# Side-chain changes at the interface of an antibody Fv with TEN1

The target was the CST complex subunit TEN1 of Paramuricea clavata, or possibly one domain of it: MASKEESEKTADVKYCQILSINEINSACLLYEDRAIRTWGKVISHDIHTQQAIVMDDAGEKLSVNTANIEPYGFTLGLYYNLIGDMVKSEKSIMTLQVRTVTCIDELDIDLFVKALELRRKFLNEKVT

The starting binder was an antibody Fv of 225 residues: VH: QVQLVQSGAEVKKPGSSVKVSCKASGGSSSLLAASWVRQAPGQGLEWMGGINLYFDDINYAQKFQGRVTITADESSAYMELSSLRSEDTAVYYCATGAYAYSPRLFEYWGQGTLVTVSS VL: DIQMTQSPSTLSASVGDRVTITCRASQNIYTLLAWYQQKPGKAPNLLIYKASALLTGVPSRFSGSGSGTEFTLTISSLQPDDLATYYCQQAYSYLTFGQGTKVEVK

The site combined a largely helical stretch of the target, from Asn22 to Glu32, with strand residues that included Ile53, Glu60 to Ser63, Lys88 and Ser92 to Met94. The light chain lay against the helical stretch, CDR-H1 and CDR-H2 met the strands, and CDR-H3 reached both.

Binder residues carry the prefix H: or L: for the heavy or light chain, and target residues have none. Numbering is sequential along each chain and follows no antibody scheme. In each trial a script changed the best design so far, called the baseline. All structures and outcomes were computed, so the effects on binding, however reasonable, remain unmeasured predictions.

## 1. Lysine in place of H:Arg104

With lysine at this CDR-H3 position, predicted affinity rose. Arginine had formed a salt bridge with Glu60, packed against it and hydrogen-bonded to Asn22 and Ser26. Lysine kept only the Glu60 contacts, and H:Tyr101 also lost a hydrogen bond to the Thr95 backbone. These losses did not explain the gain, although they suggested that the charge pair mattered more than the hydrogen bonds. The variant became the baseline.

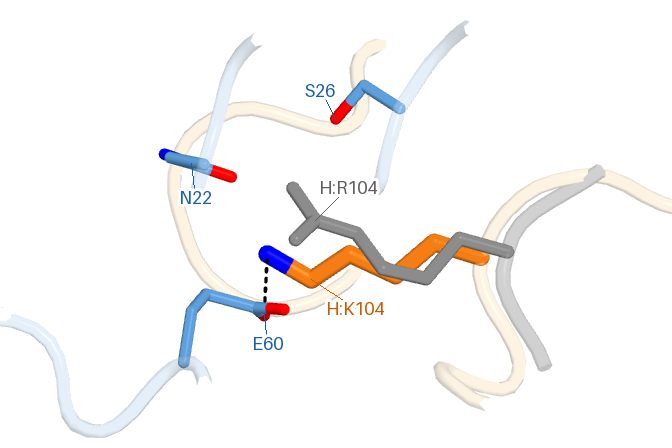
Lysine (orange) in place of H:Arg104 (gray), with target residues Asn22, Ser26 and Glu60 in blue. Dashes in these pictures mark polar contacts in a single prediction; only those that persist from model to model count as bonds in the text.

## 2. Glycine in place of H:Tyr99

The modelled interaction got weaker when glycine replaced this CDR-H3 tyrosine. The ring had rested against Cys28, Leu29, Lys88 and Met94, spanning helix and strands, whereas glycine only grazed Ser92. The loss of this broad, largely nonpolar contact was the likely cause, and tyrosine stayed.

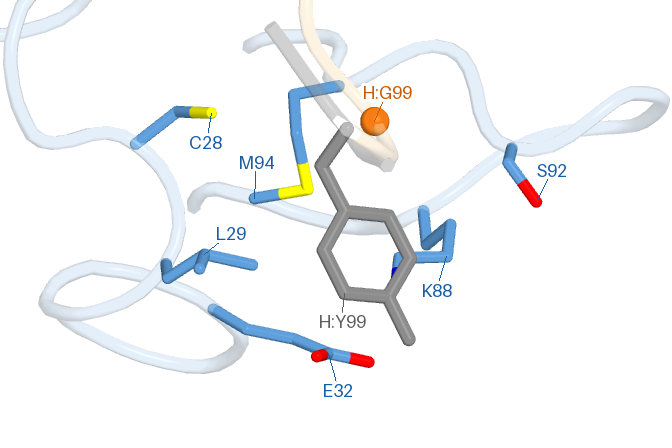
Glycine in place of H:Tyr99, with target Cys28, Leu29, Lys88, Ser92 and Met94.

## 3. Aspartate in place of H:Ser30

Aspartate in CDR-H1 left predicted affinity about the same and was not adopted. Serine had made no lasting contact, and aspartate scarcely reached Lys91. Opposite charges attract, but so marginal an encounter probably offered little over contact with water.

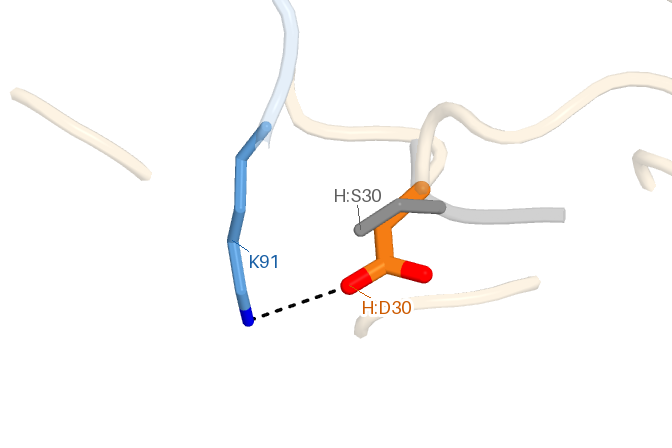
Aspartate in place of H:Ser30, with target Lys91.

## 4. Tyrosine in place of L:Leu32

This CDR-L1 change was expected to reduce affinity and was set aside. Tyrosine lay against Glu23 and Ser26, as leucine had. Elsewhere, however, H:Asp57 stopped packing against Lys61 and H:Lys104 against Glu60, and L:Tyr30 lost its hydrogen bond to Glu117. The larger ring may have shifted the Fv without finding a new partner.

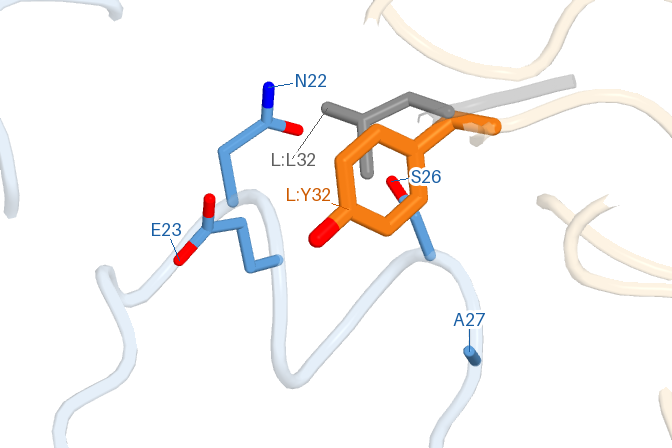
Tyrosine in place of L:Leu32, with target Asn22, Glu23, Ser26 and Ala27.

## 5. Phenylalanine in place of L:Ala53

The modelled interaction held steady with phenylalanine in CDR-L2. Both residues touched Leu30, and a hydrogen bond appeared elsewhere, between H:Tyr54 and Gln51. A methyl group apparently sufficed for the Leu30 contact, and the baseline kept alanine.

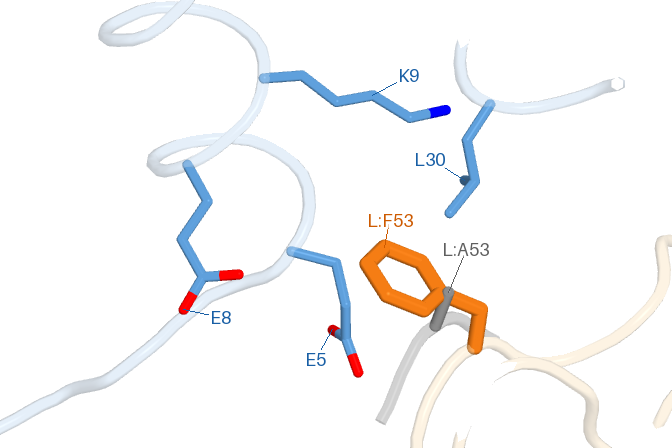
Phenylalanine in place of L:Ala53, with target Glu5, Glu8, Lys9 and Leu30.

## 6. Arginine in place of L:Lys50

Predicted affinity fell with this CDR-L2 change. Arginine preserved the Ala27 contact and the hydrogen bond to Tyr31, but leaned on Tyr31 instead of Leu30. Meanwhile L:Leu32 and L:Ala91 lost their contacts with Ser26, and L:Tyr49 parted from Leu29. Since the charge was unchanged, the broader guanidinium group probably disturbed the fit along the helix. Lysine was retained.

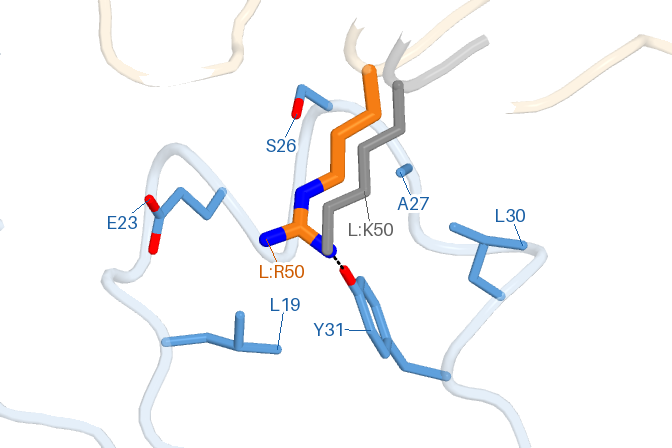
Arginine in place of L:Lys50, with target Ser26, Ala27, Leu30 and Tyr31.

## 7. Valine in place of H:Leu105

Shortening this CDR-H3 side chain was expected neither to help nor to hurt. Leucine had packed against Ser26, which valine only brushed. L:Leu32 also lost its Ser26 contact, while H:Ala98 gained one with Leu29, perhaps in compensation. The baseline stood.

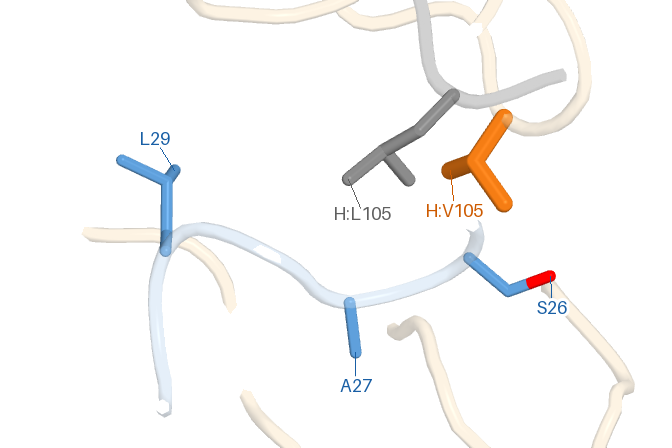
Valine in place of H:Leu105, with target Ser26, Ala27 and Leu29.

## 8. Arginine in place of H:Phe55

With arginine at this CDR-H2 position, predicted affinity fell sharply, and the change was rejected. Phenylalanine had covered a strand surface formed by Ile53, Lys61, Leu62 and Ser63. The variant could not be placed reliably on the target, so its contacts were unknown. A flexible cation was plausibly a poor substitute for a ring beside nonpolar residues and the positive Lys61.

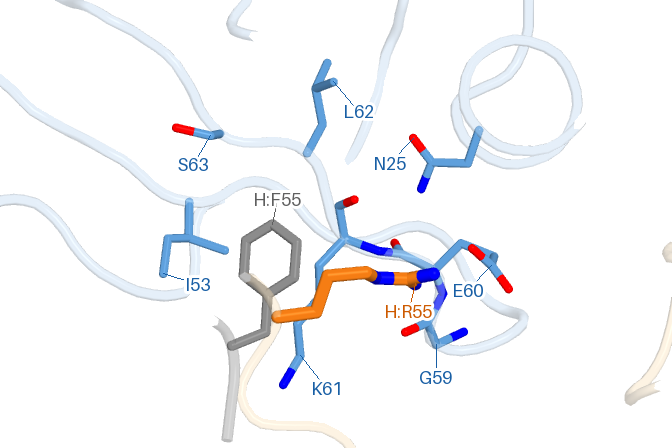
Arginine in place of H:Phe55, superimposed on the baseline's pose, with target Ile53, Lys61, Leu62 and Ser63.

## 9. Changes at H:Leu32, H:Ala100 and H:Lys104

Serine in place of both H:Leu32 and H:Ala100, with arginine in place of H:Lys104, made the modelled interaction weaker. In CDR-H1, serine gave up leucine's nonpolar contact with Ile93. H:Ser100 hydrogen-bonded to the Ser92 backbone, where alanine had had no stable partner, and arginine kept the Glu60 salt bridge while reaching Asn22 and Ser26. The bond from L:Tyr30 to Glu117 disappeared. The added polar contacts seemingly failed to offset the costs, but no single change could be blamed, and none was kept.

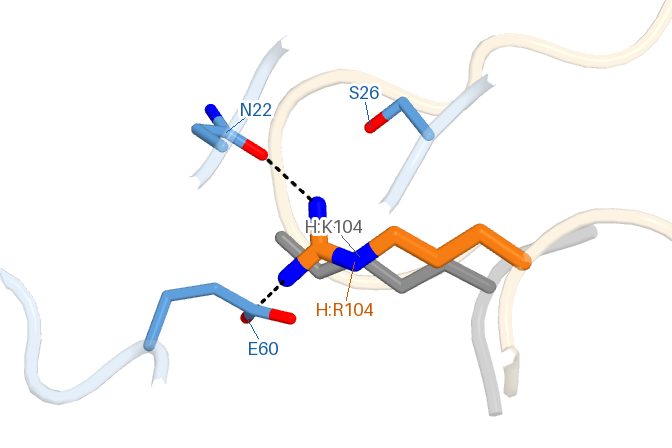
Arginine in place of H:Lys104, with target Asn22, Ser26 and Glu60.

## 10. Changes at H:Tyr54, H:Lys104 and L:Tyr49

Isoleucine in place of H:Tyr54, serine in place of H:Lys104 and leucine in place of L:Tyr49 were together expected to hurt. Isoleucine, in CDR-H2, held Ile93 but lost Ser63. Serine traded the Glu60 salt bridge for a hydrogen bond to the Asn25 backbone, while leucine preserved the framework contacts with Ala27, Leu29 and Leu30.

Elsewhere, H:Asp57 lost its salt bridge with Lys61 and H:Phe55 left Leu62, although H:Leu32 reached Lys91 and H:Tyr99 gained contacts with Ile93 and the Met94 backbone. Loosening along the Glu60 to Ser63 strand was a plausible joint cause. The set was discarded.

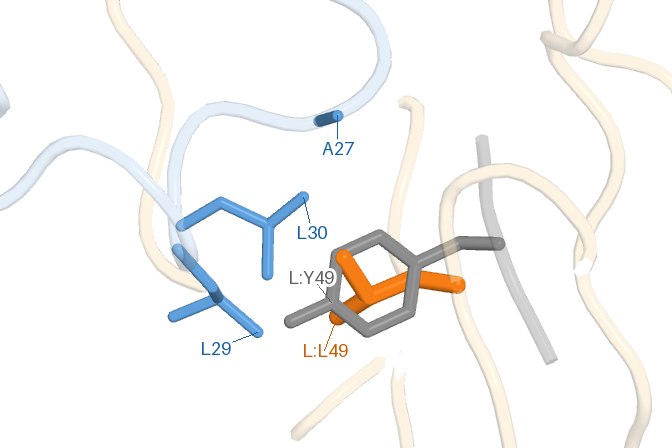
Leucine in place of L:Tyr49, with target Ala27, Leu29 and Leu30.

## 11. Changes at H:Tyr99, H:Leu105 and L:Tyr92

With isoleucine in place of H:Tyr99, methionine in place of H:Leu105 and serine in place of L:Tyr92, predicted affinity fell. Isoleucine retained Leu29 but not Cys28, Lys88 or Met94. Methionine still met Ser26, and serine in CDR-L3 kept the hydrogen bond to Asn22, which came from the binder's backbone. Light-chain packing against Ser26, Leu29 and Leu30 also thinned. The result agreed with trial 2, without isolating the loss of H:Tyr99, and the baseline remained.

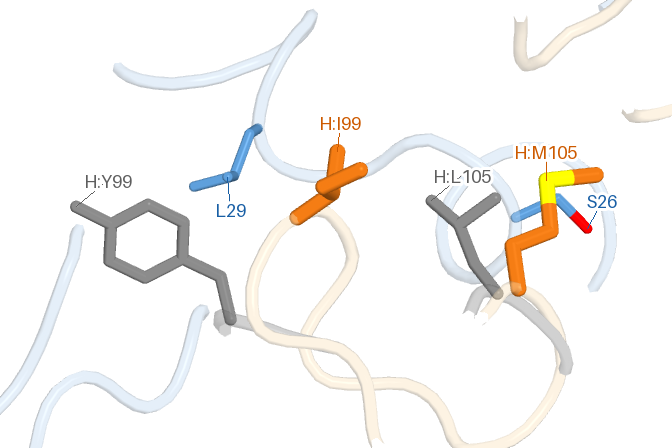
Isoleucine in place of H:Tyr99 and methionine in place of H:Leu105, with target Ser26 and Leu29 and the old binder overlaid on the new pose.

## 12. Changes at H:Tyr99, H:Ser102 and L:Tyr49

Alanine in place of H:Tyr99, glycine in place of H:Ser102 and histidine in place of L:Tyr49 were jointly expected to reduce affinity, and were not carried forward. Alanine reached only Cys28. Glycine lost serine's contact with Asn25 and its hydrogen bond to Glu60, and histidine held Leu29 and Leu30 but not Ala27. Every change removed contacts, so the cost may have been shared.

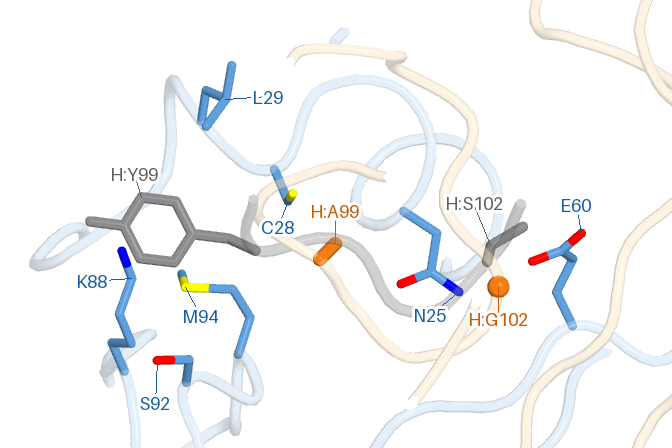
Alanine in place of H:Tyr99 and glycine in place of H:Ser102, with target Asn25, Cys28, Leu29, Glu60, Lys88 and Met94.

## 13. Histidine in place of H:Tyr54

Predicted affinity was essentially unchanged by histidine in CDR-H2. It kept the hydrogen bond to Ser63 and the contact with Ile93, although neither it nor H:Phe55 now packed against Ser63. A smaller polar ring seemed able to do the same work, but the baseline kept tyrosine.

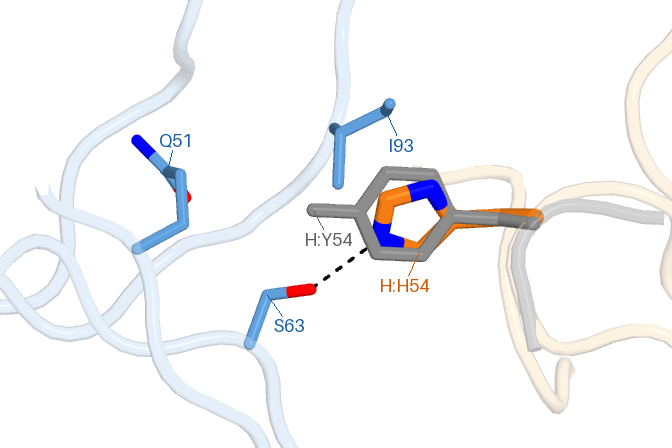
Histidine in place of H:Tyr54, with target Gln51, Ser63 and Ile93.

## 14. Changes at L:Leu32, L:Leu55 and L:Ala91

With isoleucine in place of L:Leu32, histidine in place of L:Leu55 and leucine in place of L:Ala91, the modelled interaction got stronger. Isoleucine kept Ser26 but lost Glu23, and histidine in CDR-L2 only skimmed Leu29, like its predecessor. In CDR-L3, leucine packed against Ser26, where alanine had offered a backbone hydrogen bond. H:Ala100 gained a main-chain hydrogen bond with the Ser92 backbone, while H:Lys104 lost its packing against Glu60 but not the salt bridge.

A closer aliphatic fit around Ser26 may have contributed, though the individual effects could not be separated. All three changes entered the baseline.

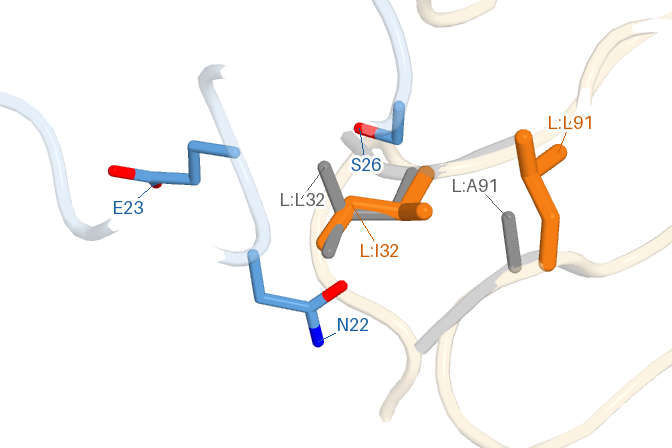
Isoleucine in place of L:Leu32 and leucine in place of L:Ala91, with target Asn22, Glu23 and Ser26.

## 15. Alanine in place of L:Tyr49

Truncating this framework residue made little difference to predicted affinity, and the change was not kept. Tyrosine had lain across Ala27, Leu29 and Leu30. Alanine hardly reached Ala27, and L:Lys50 lost its own contact with that residue. The ring apparently contributed less than its contacts implied.

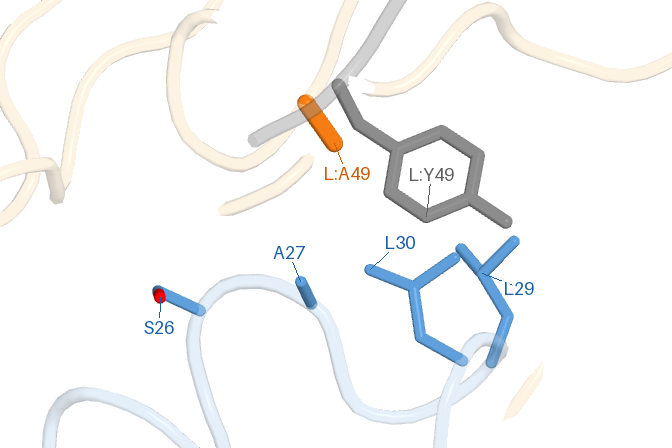
Alanine in place of L:Tyr49, with target Ser26, Ala27, Leu29 and Leu30.

## 16. Asparagine in place of H:Tyr101

This CDR-H3 change was expected to enhance affinity and joined the baseline. Asparagine maintained the packing against Cys28 and Met94 and the hydrogen bond to the Met94 backbone, but relinquished Asn25 and Ile93. H:Leu32 gained a contact with Lys91. A compact amide may have satisfied the backbone with less crowding, although the contacts alone did not establish this.

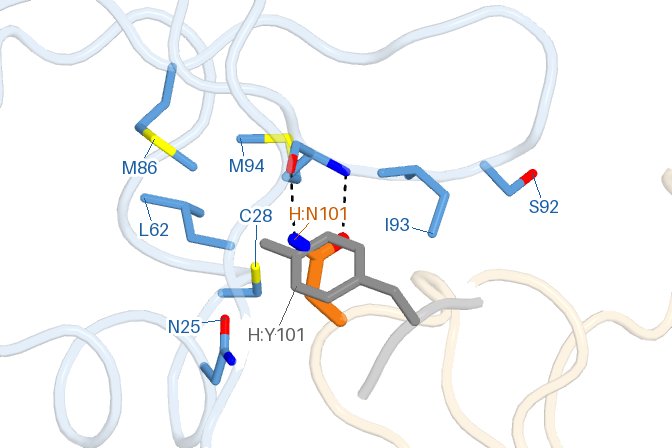
Asparagine in place of H:Tyr101, with target Asn25, Cys28, Ile93 and Met94.

## The resulting design and the preferences of the site

The best design was that of trial 16: VH: QVQLVQSGAEVKKPGSSVKVSCKASGGSSSLLAASWVRQAPGQGLEWMGGINLYFDDINYAQKFQGRVTITADESSAYMELSSLRSEDTAVYYCATGAYANSPKLFEYWGQGTLVTVSS VL: DIQMTQSPSTLSASVGDRVTITCRASQNIYTILAWYQQKPGKAPNLLIYKASALHTGVPSRFSGSGSGTEFTLTISSLQPDDLATYYCQQLYSYLTFGQGTKVEVK

It carried H:Asn101, H:Lys104, L:Ile32, L:His55 and L:Leu91. Its predicted affinity was far above that of the starting Fv, and its interface was modelled with confidence.

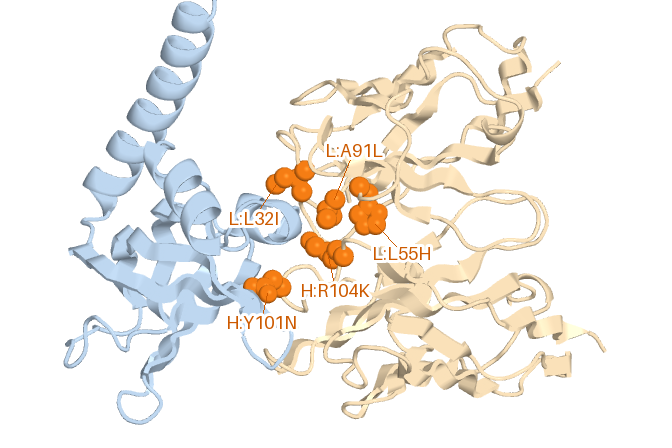
The final complex, with the target in pale blue, the binder in pale orange and the side chains that differ from the start as orange spheres.

The predictions favored two aromatic anchors: H:Phe55 on the strand surface around Ile53 and Leu62, and H:Tyr99 between the helix and Met94. Around them, they preferred asparagine to tyrosine at H:101, facing the Met94 backbone, and lysine to arginine at H:104, opposite Glu60. The best design also kept the salt bridge from H:Asp57 to Lys61, while either tyrosine or histidine at H:54 supplied a hydrogen bond to Ser63. Along the helix, the predictions favored lysine at L:50 and aliphatic side chains at L:32 and L:91 against Ser26, although L:Ile32 and L:Leu91 were tested only together with L:His55.

The changes to avoid, by the same predictions, were arginine at H:55 above all, small or aliphatic replacements for H:Tyr99, tyrosine at L:32 and arginine at L:50. Single changes at H:30, H:105, L:49 and L:53 mattered little. Overall, the models favored a binder that kept both anchors and fitted modestly sized side chains around them, and they did not reliably reward additional contacts.